# Mutations in an antibody Fv against a Gemella FeS cluster biogenesis domain-containing protein

The target, an FeS cluster biogenesis domain-containing protein from Gemella: MKFTFTDSAIEYILKQINKFDEITYDIIIDYADGNSPYNENISGCHCQVYDKYRVLIVSKNDVNIKWSKYDKQVESNLGSVYFPSYYDMMFDKNNVFDYKDFTLNLKSEAGIIADQVQLIIKL

The starting Fv (each chain numbered sequentially, with H: and L: marking heavy and light residues and target residues left unprefixed): VH: QVQLVQSGAEVKKPGASVKVSCKGSGYTFTSYVLHWVRQAPGQRLEWIGEITRPRGAAKYNQKFKGRVTLTVDISASTAYMELSSLRSEDTAVYYCARDYKKLSFAIWGQGTLVTVSS VL: DVVMTQSPLSLPVTPGEPASISCRSSQSFLEPIVLLFFNWYLQKPGQSPQLLIYGLSNRASGVPDRFSGSGSGTDFTLKISRVEAEDVGVYYCMQFTLTSATFGQGTKVEIK

In silico complex, binder last:
Amino acid sequence: MKFTFTDSAIEYILKQINKFDEITYDIIIDYADGNSPYNENISGCHCQVYDKYRVLIVSKNDVNIKWSKYDKQVESNLGSVYFPSYYDMMFDKNNVFDYKDFTLNLKSEAGIIADQVQLIIKL
Amino acid sequence: QVQLVQSGAEVKKPGASVKVSCKGSGYTFTSYVLHWVRQAPGQRLEWIGEITRPRGAAKYNQKFKGRVTLTVDISASTAYMELSSLRSEDTAVYYCARDYKKLSFAIWGQGTLVTVSS
Amino acid sequence: DVVMTQSPLSLPVTPGEPASISCRSSQSFLEPIVLLFFNWYLQKPGQSPQLLIYGLSNRASGVPDRFSGSGSGTDFTLKISRVEAEDVGVYYCMQFTLTSATFGQGTKVEIK
Repeated sequence: MKFTFTDSAIEYILKQINKFDEITYDIIIDYADGNSPYNENISGCHCQVYDKYRVLIVSKNDVNIKWSKYDKQVESNLGSVYFPSYYDMMFDKNNVFDYKDFTLNLKSEAGIIADQVQLIIKL
Repeated sequence: QVQLVQSGAEVKKPGASVKVSCKGSGYTFTSYVLHWVRQAPGQRLEWIGEITRPRGAAKYNQKFKGRVTLTVDISASTAYMELSSLRSEDTAVYYCARDYKKLSFAIWGQGTLVTVSS
Repeated sequence: DVVMTQSPLSLPVTPGEPASISCRSSQSFLEPIVLLFFNWYLQKPGQSPQLLIYGLSNRASGVPDRFSGSGSGTDFTLKISRVEAEDVGVYYCMQFTLTSATFGQGTKVEIK
């Protein structure tokens, strides 16, 4: 399994990281479910945001993350990525993140996987 | 004050292994990445690899893949670099360094001279 | 592999005069990568390296304002506006490439 970020995605993400004094980070790629870290409820109901592809930029050894669930480490052109192996089927072999039309999206050789990927920065 | 204190100098024969320690103090040890860098006599600085948290995979310069192992003992706030199958060209000063703002190496250990000779 | 090439390799200086050190990378990087991950280090005789400039142009804590870093594309420069005797040592550029770090050969600065 491979994750690649286009130049526009790298520029967008690194510009967001550059706003912080501390830039020591880990990269997580996942698919949001009820047990996902930093998942927020919709206000006024118990509806969580599900079924969303996410890129998380977090402090190294973030205490709010159960790192045992992110059991796969995959190299990318943005750095090493932690990934939950139980979501292998939600991704293709060659996954590309792109920043276009003010949104981060995910695609593969099979087409668009997600037209809106959530970027979460907890630094 | 943030400090990295390394183990003392070592003399080894070719084919042996060496394990250098790096003890961190004055900061939260698990919140930062430790890097290892070496400098052979008269040569440039050379990045060996990095490690974070005890269950995280280390990353290695491909030049050293298969010969170097990076580990951490969180309870002792100590990182270790083990280099195996030593050769004379592995004679160098070995540094640990903690990353900081903009992935810079702002905090360095004092260095550990490893001499590999017959 | 990225190669960082410094020029000059030896730089004799007179105290009070300006000095300039060049570093060239074998490939170009996206501007945010340079702005975040390009550094200069000073290794004084008998000492560990010390961080001088981080993120292309930011002085590390305690570094005098006579030091400045700049650059774009593949070409980077460290300037010392007025060299002092304590500035002797070997200067290294470094680029972190998100997956590895690569240092230049070093520039030895010494008093004439």

The structures and changes in binding described here were all predicted by computation, and none was measured.

## H:K102->W and L:L98->M

The first candidate combined H:K102->W with L:L98->M and was predicted to bind worse than the starting sequence. In CDR-H3, H:K102 had hydrogen-bonded to the target's N18 and rested against I23, while L:L98 in CDR-L3 had leaned on L78.

The mutant could not be placed reliably, so its contacts were unknown. A rigid indole may have fitted poorly where a flexible lysine had been, but the methionine could also have been responsible. The starting Fv remained the parent sequence.

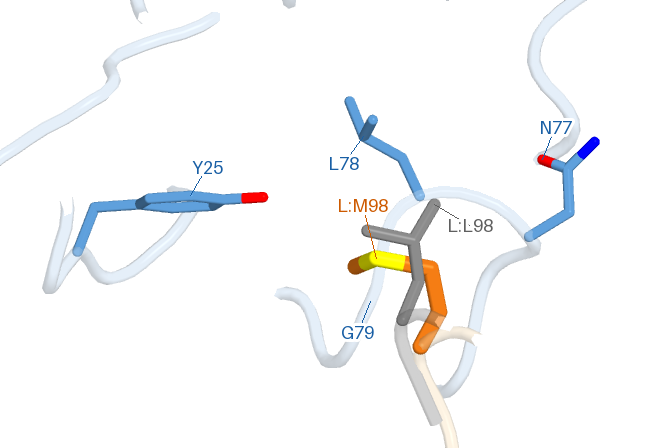
L:L98->M overlaid on the starting pose near Y25, N77, L78 and G79, with the old side chain gray, the new one orange and target residues blue. Here and below, any dashes link polar atoms that lie close in one sampled model; the text follows the consensus of the predictions, so the two can differ.

## H:R53->P

H:R53->P, in CDR-H2, gave a predicted gain. The arginine had formed a salt bridge with D26 on a target strand and lain against N61, whereas proline only grazed N61. Around it, the H:S31 backbone gained a hydrogen bond to N61, H:P54 settled against the same residue, and H:E50 formed a salt bridge with K60. The H:A57 backbone lost its hydrogen bond to Q73.

Proline restricts the backbone, and it probably favored a loop shape that suited K60 and N61. Nor was D26 left without a partner, since H:R55 paired with it in this candidate, which became the parent sequence.

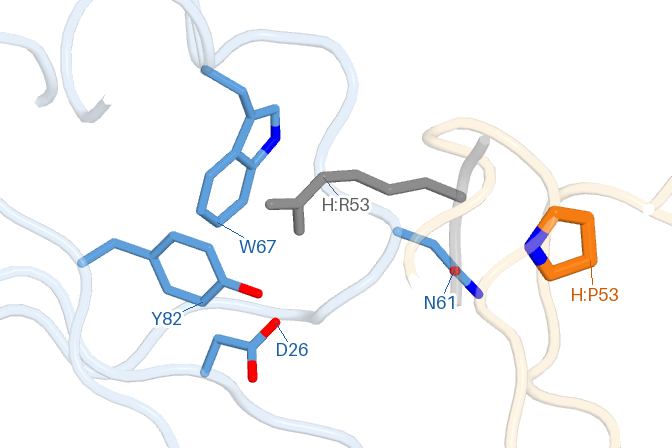
H:R53->P with target residues D26, N61, W67 and Y82.

## H:R55->N and H:K101->R

A large predicted loss followed when H:R55->N was combined with H:K101->R. Besides its salt bridge to D26, H:R55 had lain against W67 and hydrogen-bonded to Y82 and the K60 backbone. H:K101 had formed a salt bridge with D21.

No dependable model of this complex emerged. Asparagine is short and neutral, while arginine at H:101 preserved the charge, so H:55 was the likelier culprit, although this pair could not establish that. Neither mutation was kept.

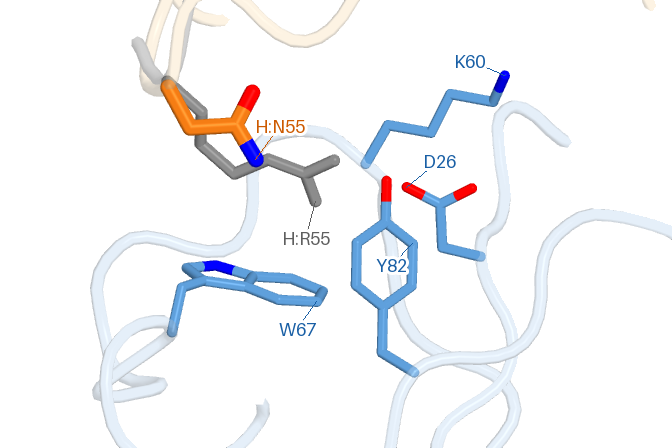
H:R55->N overlaid on the parent pose, with target residues D26, K60, W67 and Y82.

## H:R55->Q

With H:R55->Q alone, predicted affinity decreased sharply. The binding pose was again uncertain, but this time the loss belonged to a single CDR-H2 position. Glutamine can donate hydrogen bonds, yet it lacks the charge to complement D26 and probably lacked the reach to serve Y82 and the K60 backbone together. The parent sequence kept its arginine.

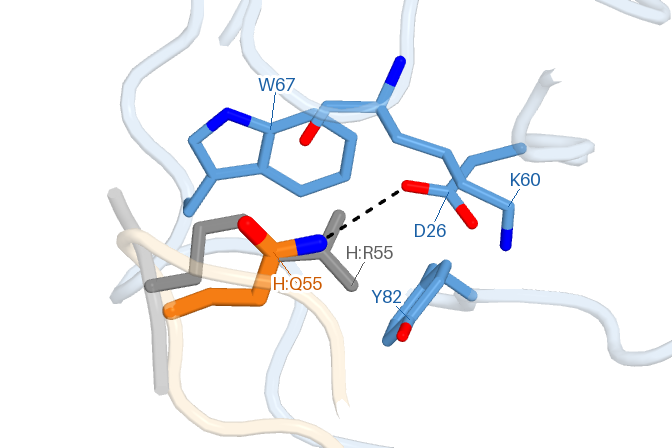
H:R55->Q beside the target's D26, K60, W67 and Y82.

## H:R55->Y

The H:R55->Y candidate was predicted to bind far worse, and it too had no trustworthy pose. Tyrosine could in principle have offered W67 a flat surface, but it could not replace the salt bridge to D26. The site seemed to need the length, positive charge and hydrogen-bond donors that arginine supplies in one side chain. The mutation was dropped.

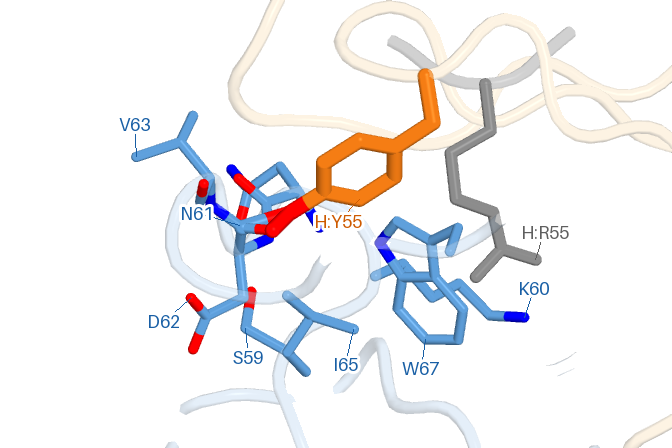
H:R55->Y with target residues S59 to V63, I65 and W67.

## H:T52->V and L:L98->F

Predicted affinity increased with H:T52->V and L:L98->F together. In CDR-H2, threonine had touched K60; valine, with a methyl in place of the hydroxyl, touched N61 as well. In CDR-L3, leucine had reached only L78, whereas phenylalanine spread over N77, L78 and G79 and met Y25.

Broader coverage of that target loop by the ring was an attractive explanation, but neither mutation was tested alone. Both entered the parent sequence.

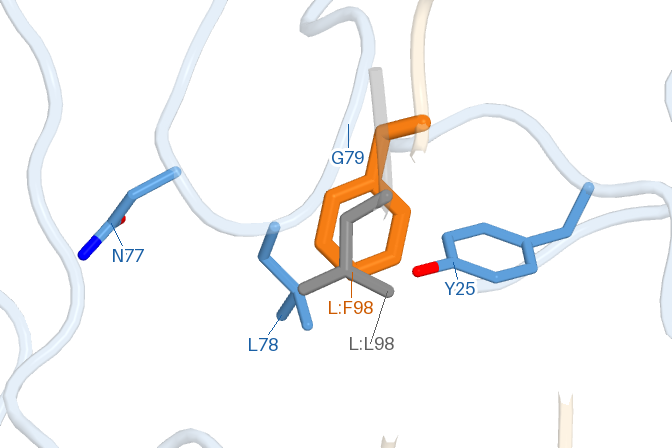
L:L98->F with the target's Y25, N77, L78 and G79.

## L:P32->I

In CDR-L1, L:P32->I produced a predicted gain. Proline had sat against E11 and L14 on a target helix. Isoleucine kept those contacts and extended to K15 and N18. The branched hydrocarbon probably buried more of L14 and the carbon-rich stems of its polar neighbors, though freeing the backbone may also have helped. The mutation was carried forward.

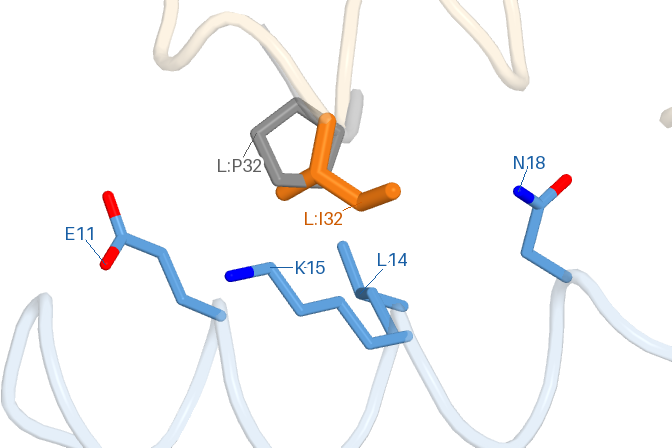
L:P32->I alongside target residues E11, L14, K15 and N18.

## H:S31->G

H:S31->G left predicted binding essentially unchanged. This CDR-H1 serine had only brushed N61, and glycine did the same, suggesting that the hydroxyl contributed little. The parent sequence retained serine.

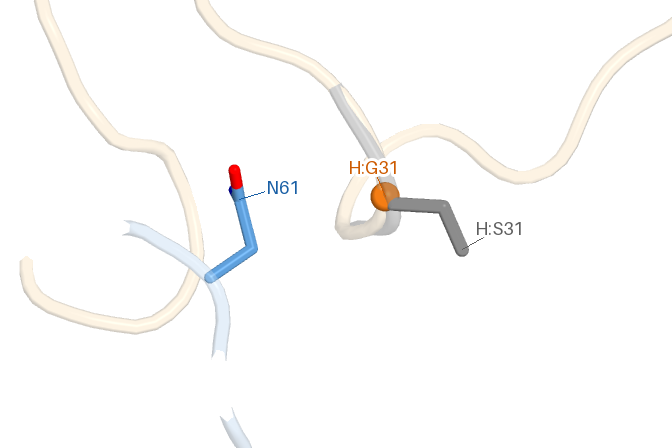
H:S31->G near the target's N61.

## H:F105->L

The candidate carrying H:F105->L was predicted to bind about as well as the parent sequence. Neither side chain at this CDR-H3 position made a lasting contact with the target. H:D99 came close to the similarly charged E22, apparently at little cost. The leucine was not adopted.

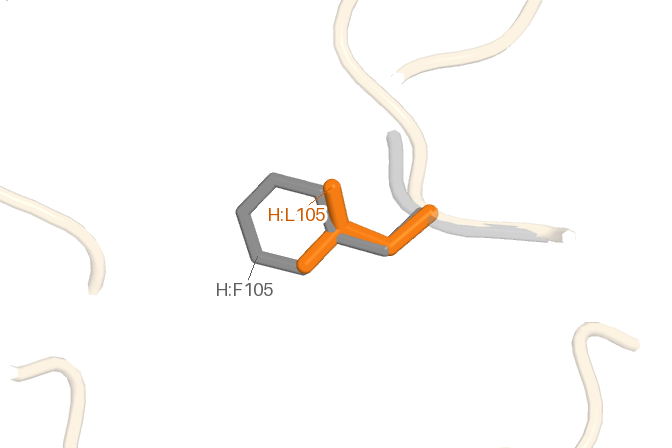
H:F105->L, with no target residue close enough to draw.

## H:K102->M and L:L36->Q

Pairing H:K102->M with L:L36->Q brought a predicted loss. H:K102 had hydrogen-bonded to the N18 side chain and the backbones of N18, F20 and D21, the last through its own backbone, and had rested on I23. Methionine barely reached D21. In CDR-L1, L:L36 had covered L14, N18 and I23, and glutamine exchanged that packing for a hydrogen bond to N18. The salt bridge from H:K101 to D21 also disappeared, as did the contact of L:I32 with N18.

An amine suited to the carbonyls at the helix end was removed just as a polar group was placed by a hydrophobic patch. Either could have hurt, and both mutations were discarded.

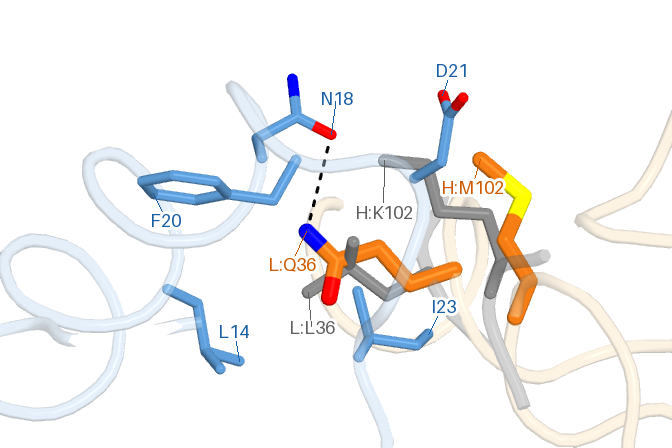
H:K102->M and L:L36->Q with target residues L14, N18, F20, D21 and I23.

## L:F96->Y

Predicted affinity held steady with L:F96->Y in CDR-L3. Neither ring engaged the target consistently. Elsewhere, H:K101 lost its salt bridge to D21, and H:K102 lost its hydrogen bonds to the F20 and D21 backbones, which suggested that these particular links were dispensable. The parent sequence stayed as it was.

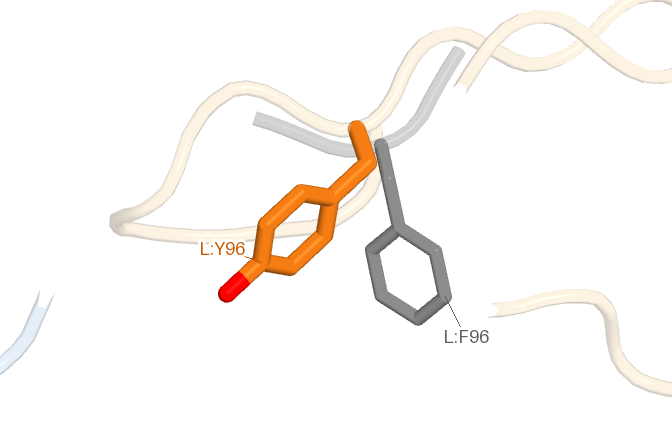
L:F96->Y, with no target residue near enough to be shown.

## H:K101->H

H:K101->H made no appreciable difference to predicted binding. Histidine stayed against D21 but replaced the lysine's salt bridge with a hydrogen bond to that residue's backbone. H:K102 lost its bonds to the N18, F20 and D21 backbones, while H:P54 gained contact with V63. This target loop appeared to accept several polar arrangements about equally, and the lysine was retained.

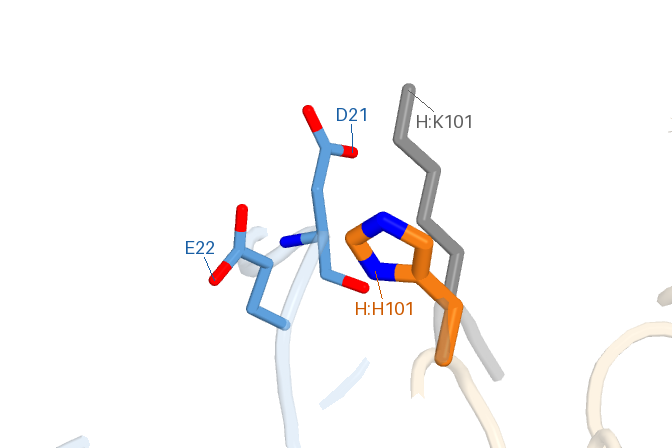
H:K101->H next to the target's D21 and E22.

## H:Y100->S

The H:Y100->S candidate was predicted to bind better. The tyrosine in CDR-H3 had only skimmed D21, and serine made no persistent contact, so the notable changes lay with its neighbors. H:K101 left D21, settled against E22 and formed a main-chain hydrogen bond with the I23 backbone. H:K102 gained a hydrogen bond to the D21 backbone, and H:D99 lost contact with T24.

Removing the bulky ring may have let CDR-H3 align better with the target loop. This candidate became the parent sequence.

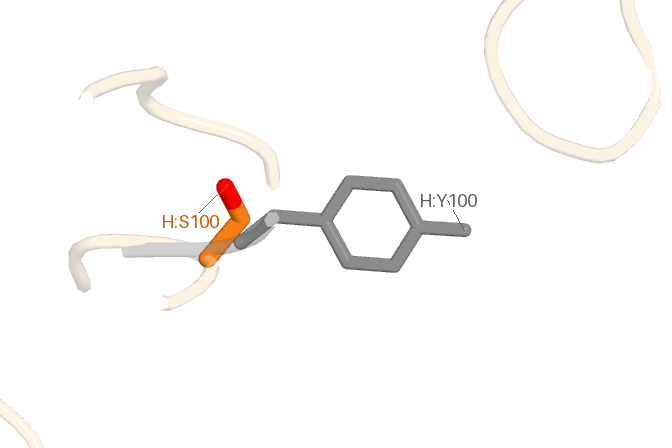
H:Y100->S, with no target residue within drawing distance.

## H:V33->Y and H:R55->D

Predicted affinity decreased when H:V33->Y accompanied H:R55->D. In CDR-H1, valine had touched only K60; tyrosine also reached T24 and D26, hydrogen-bonding to D26 and the K60 backbone. Aspartate gave up the arginine's network and formed a salt bridge with K60.

H:E50 lost its own bridge to K60 and ended up near the like-charged D26. H:K59 lost its bridge to E75, though it also escaped the nearby charge of K60. New contacts linked H:S31 to N61 and H:A57 to K60.

Tyrosine may have partly substituted for arginine, which would fit a milder loss than in the other H:55 candidates, but its effect was never isolated. Neither mutation was kept.

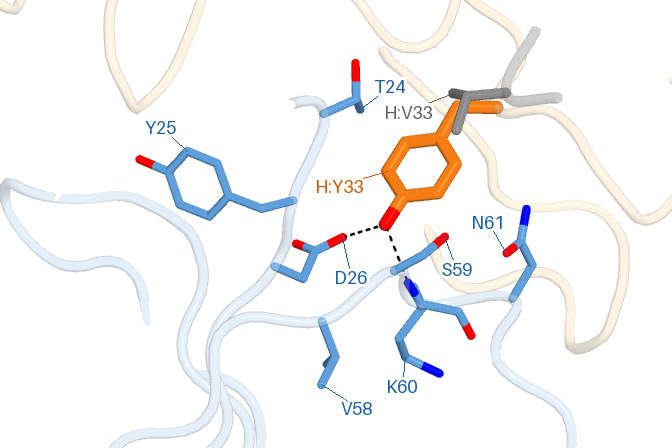
H:V33->Y with target residues T24 to D26 and V58 to N61.

## H:S31->D

H:S31->D was neutral for predicted binding. Aspartate, like serine and glycine, made only glancing contact with N61, consistent with a peripheral position that tolerated small side chains and a negative charge. Serine stayed in the parent sequence.

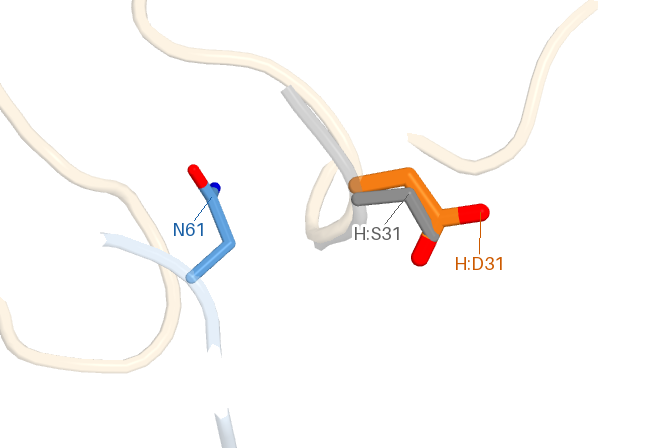
H:S31->D beside target residue N61.

## H:L103->N

With H:L103->N in CDR-H3, predicted affinity was about the same. Leucine had lain against I23 and T24, whereas asparagine hydrogen-bonded to the I23 backbone, and L:F37 lost contact with L14. The new polar bond may have roughly offset the lost packing. The mutation was not carried forward.

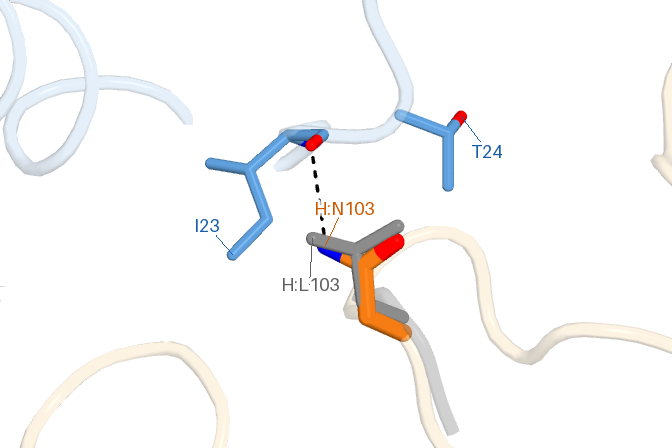
H:L103->N with the target's I23 and T24.

## The final sequence and what the target favored

The best design carried H:T52->V, H:R53->P, H:Y100->S, L:P32->I and L:L98->F. It was predicted to bind far better than the starting Fv, with a confidently modelled interface.

Its sequence: VH: QVQLVQSGAEVKKPGASVKVSCKGSGYTFTSYVLHWVRQAPGQRLEWIGEIVPPRGAAKYNQKFKGRVTLTVDISASTAYMELSSLRSEDTAVYYCARDSKKLSFAIWGQGTLVTVSS VL: DVVMTQSPLSLPVTPGEPASISCRSSQSFLEIIVLLFFNWYLQKPGQSPQLLIYGLSNRASGVPDRFSGSGSGTDFTLKISRVEAEDVGVYYCMQFTFTSATFGQGTKVEIK

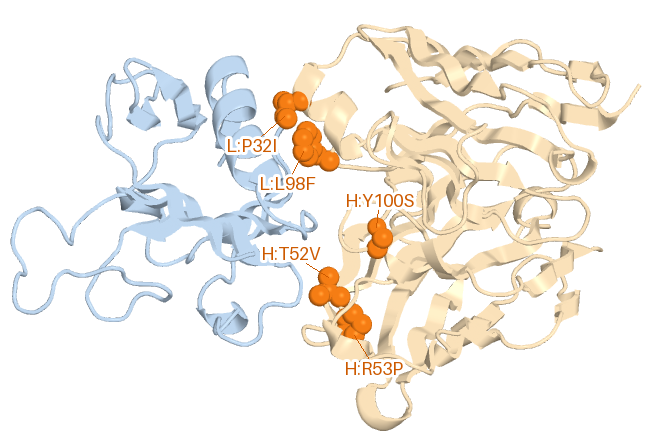
The whole final complex, with the target pale blue, the binder pale orange and side chains that differ from the start as orange spheres.

The predictions most clearly favored arginine at H:55, where it engaged D26, W67, Y82 and the K60 backbone. Around it they favored proline at H:53, in a design where compact side chains at H:33, H:52 and H:54 lined the K60 and N61 loop, H:E50 paired with K60, and H:K59 paired with E75.

On the light chain, the preference was for substantial hydrophobic side chains. L:I32 lay along the target helix, with L:L30 near I10 and with L:L36 and L:F37 over L14 and I23. L:F98 covered the loop around L78, though it shared its predicted gain with H:V52.

In CDR-H3, the predictions favored a small serine over tyrosine at H:100, with H:K101 and H:K102 hydrogen-bonding to the target backbone and H:K101 also pairing with E22. The single mutations tried at H:31, H:101, H:103, H:105 and L:96 made little difference.

Above all, the predictions argued against replacing H:R55. More tentatively, because the evidence came from paired mutations, they argued against a hydrophobic residue at H:102 and a polar one at L:36.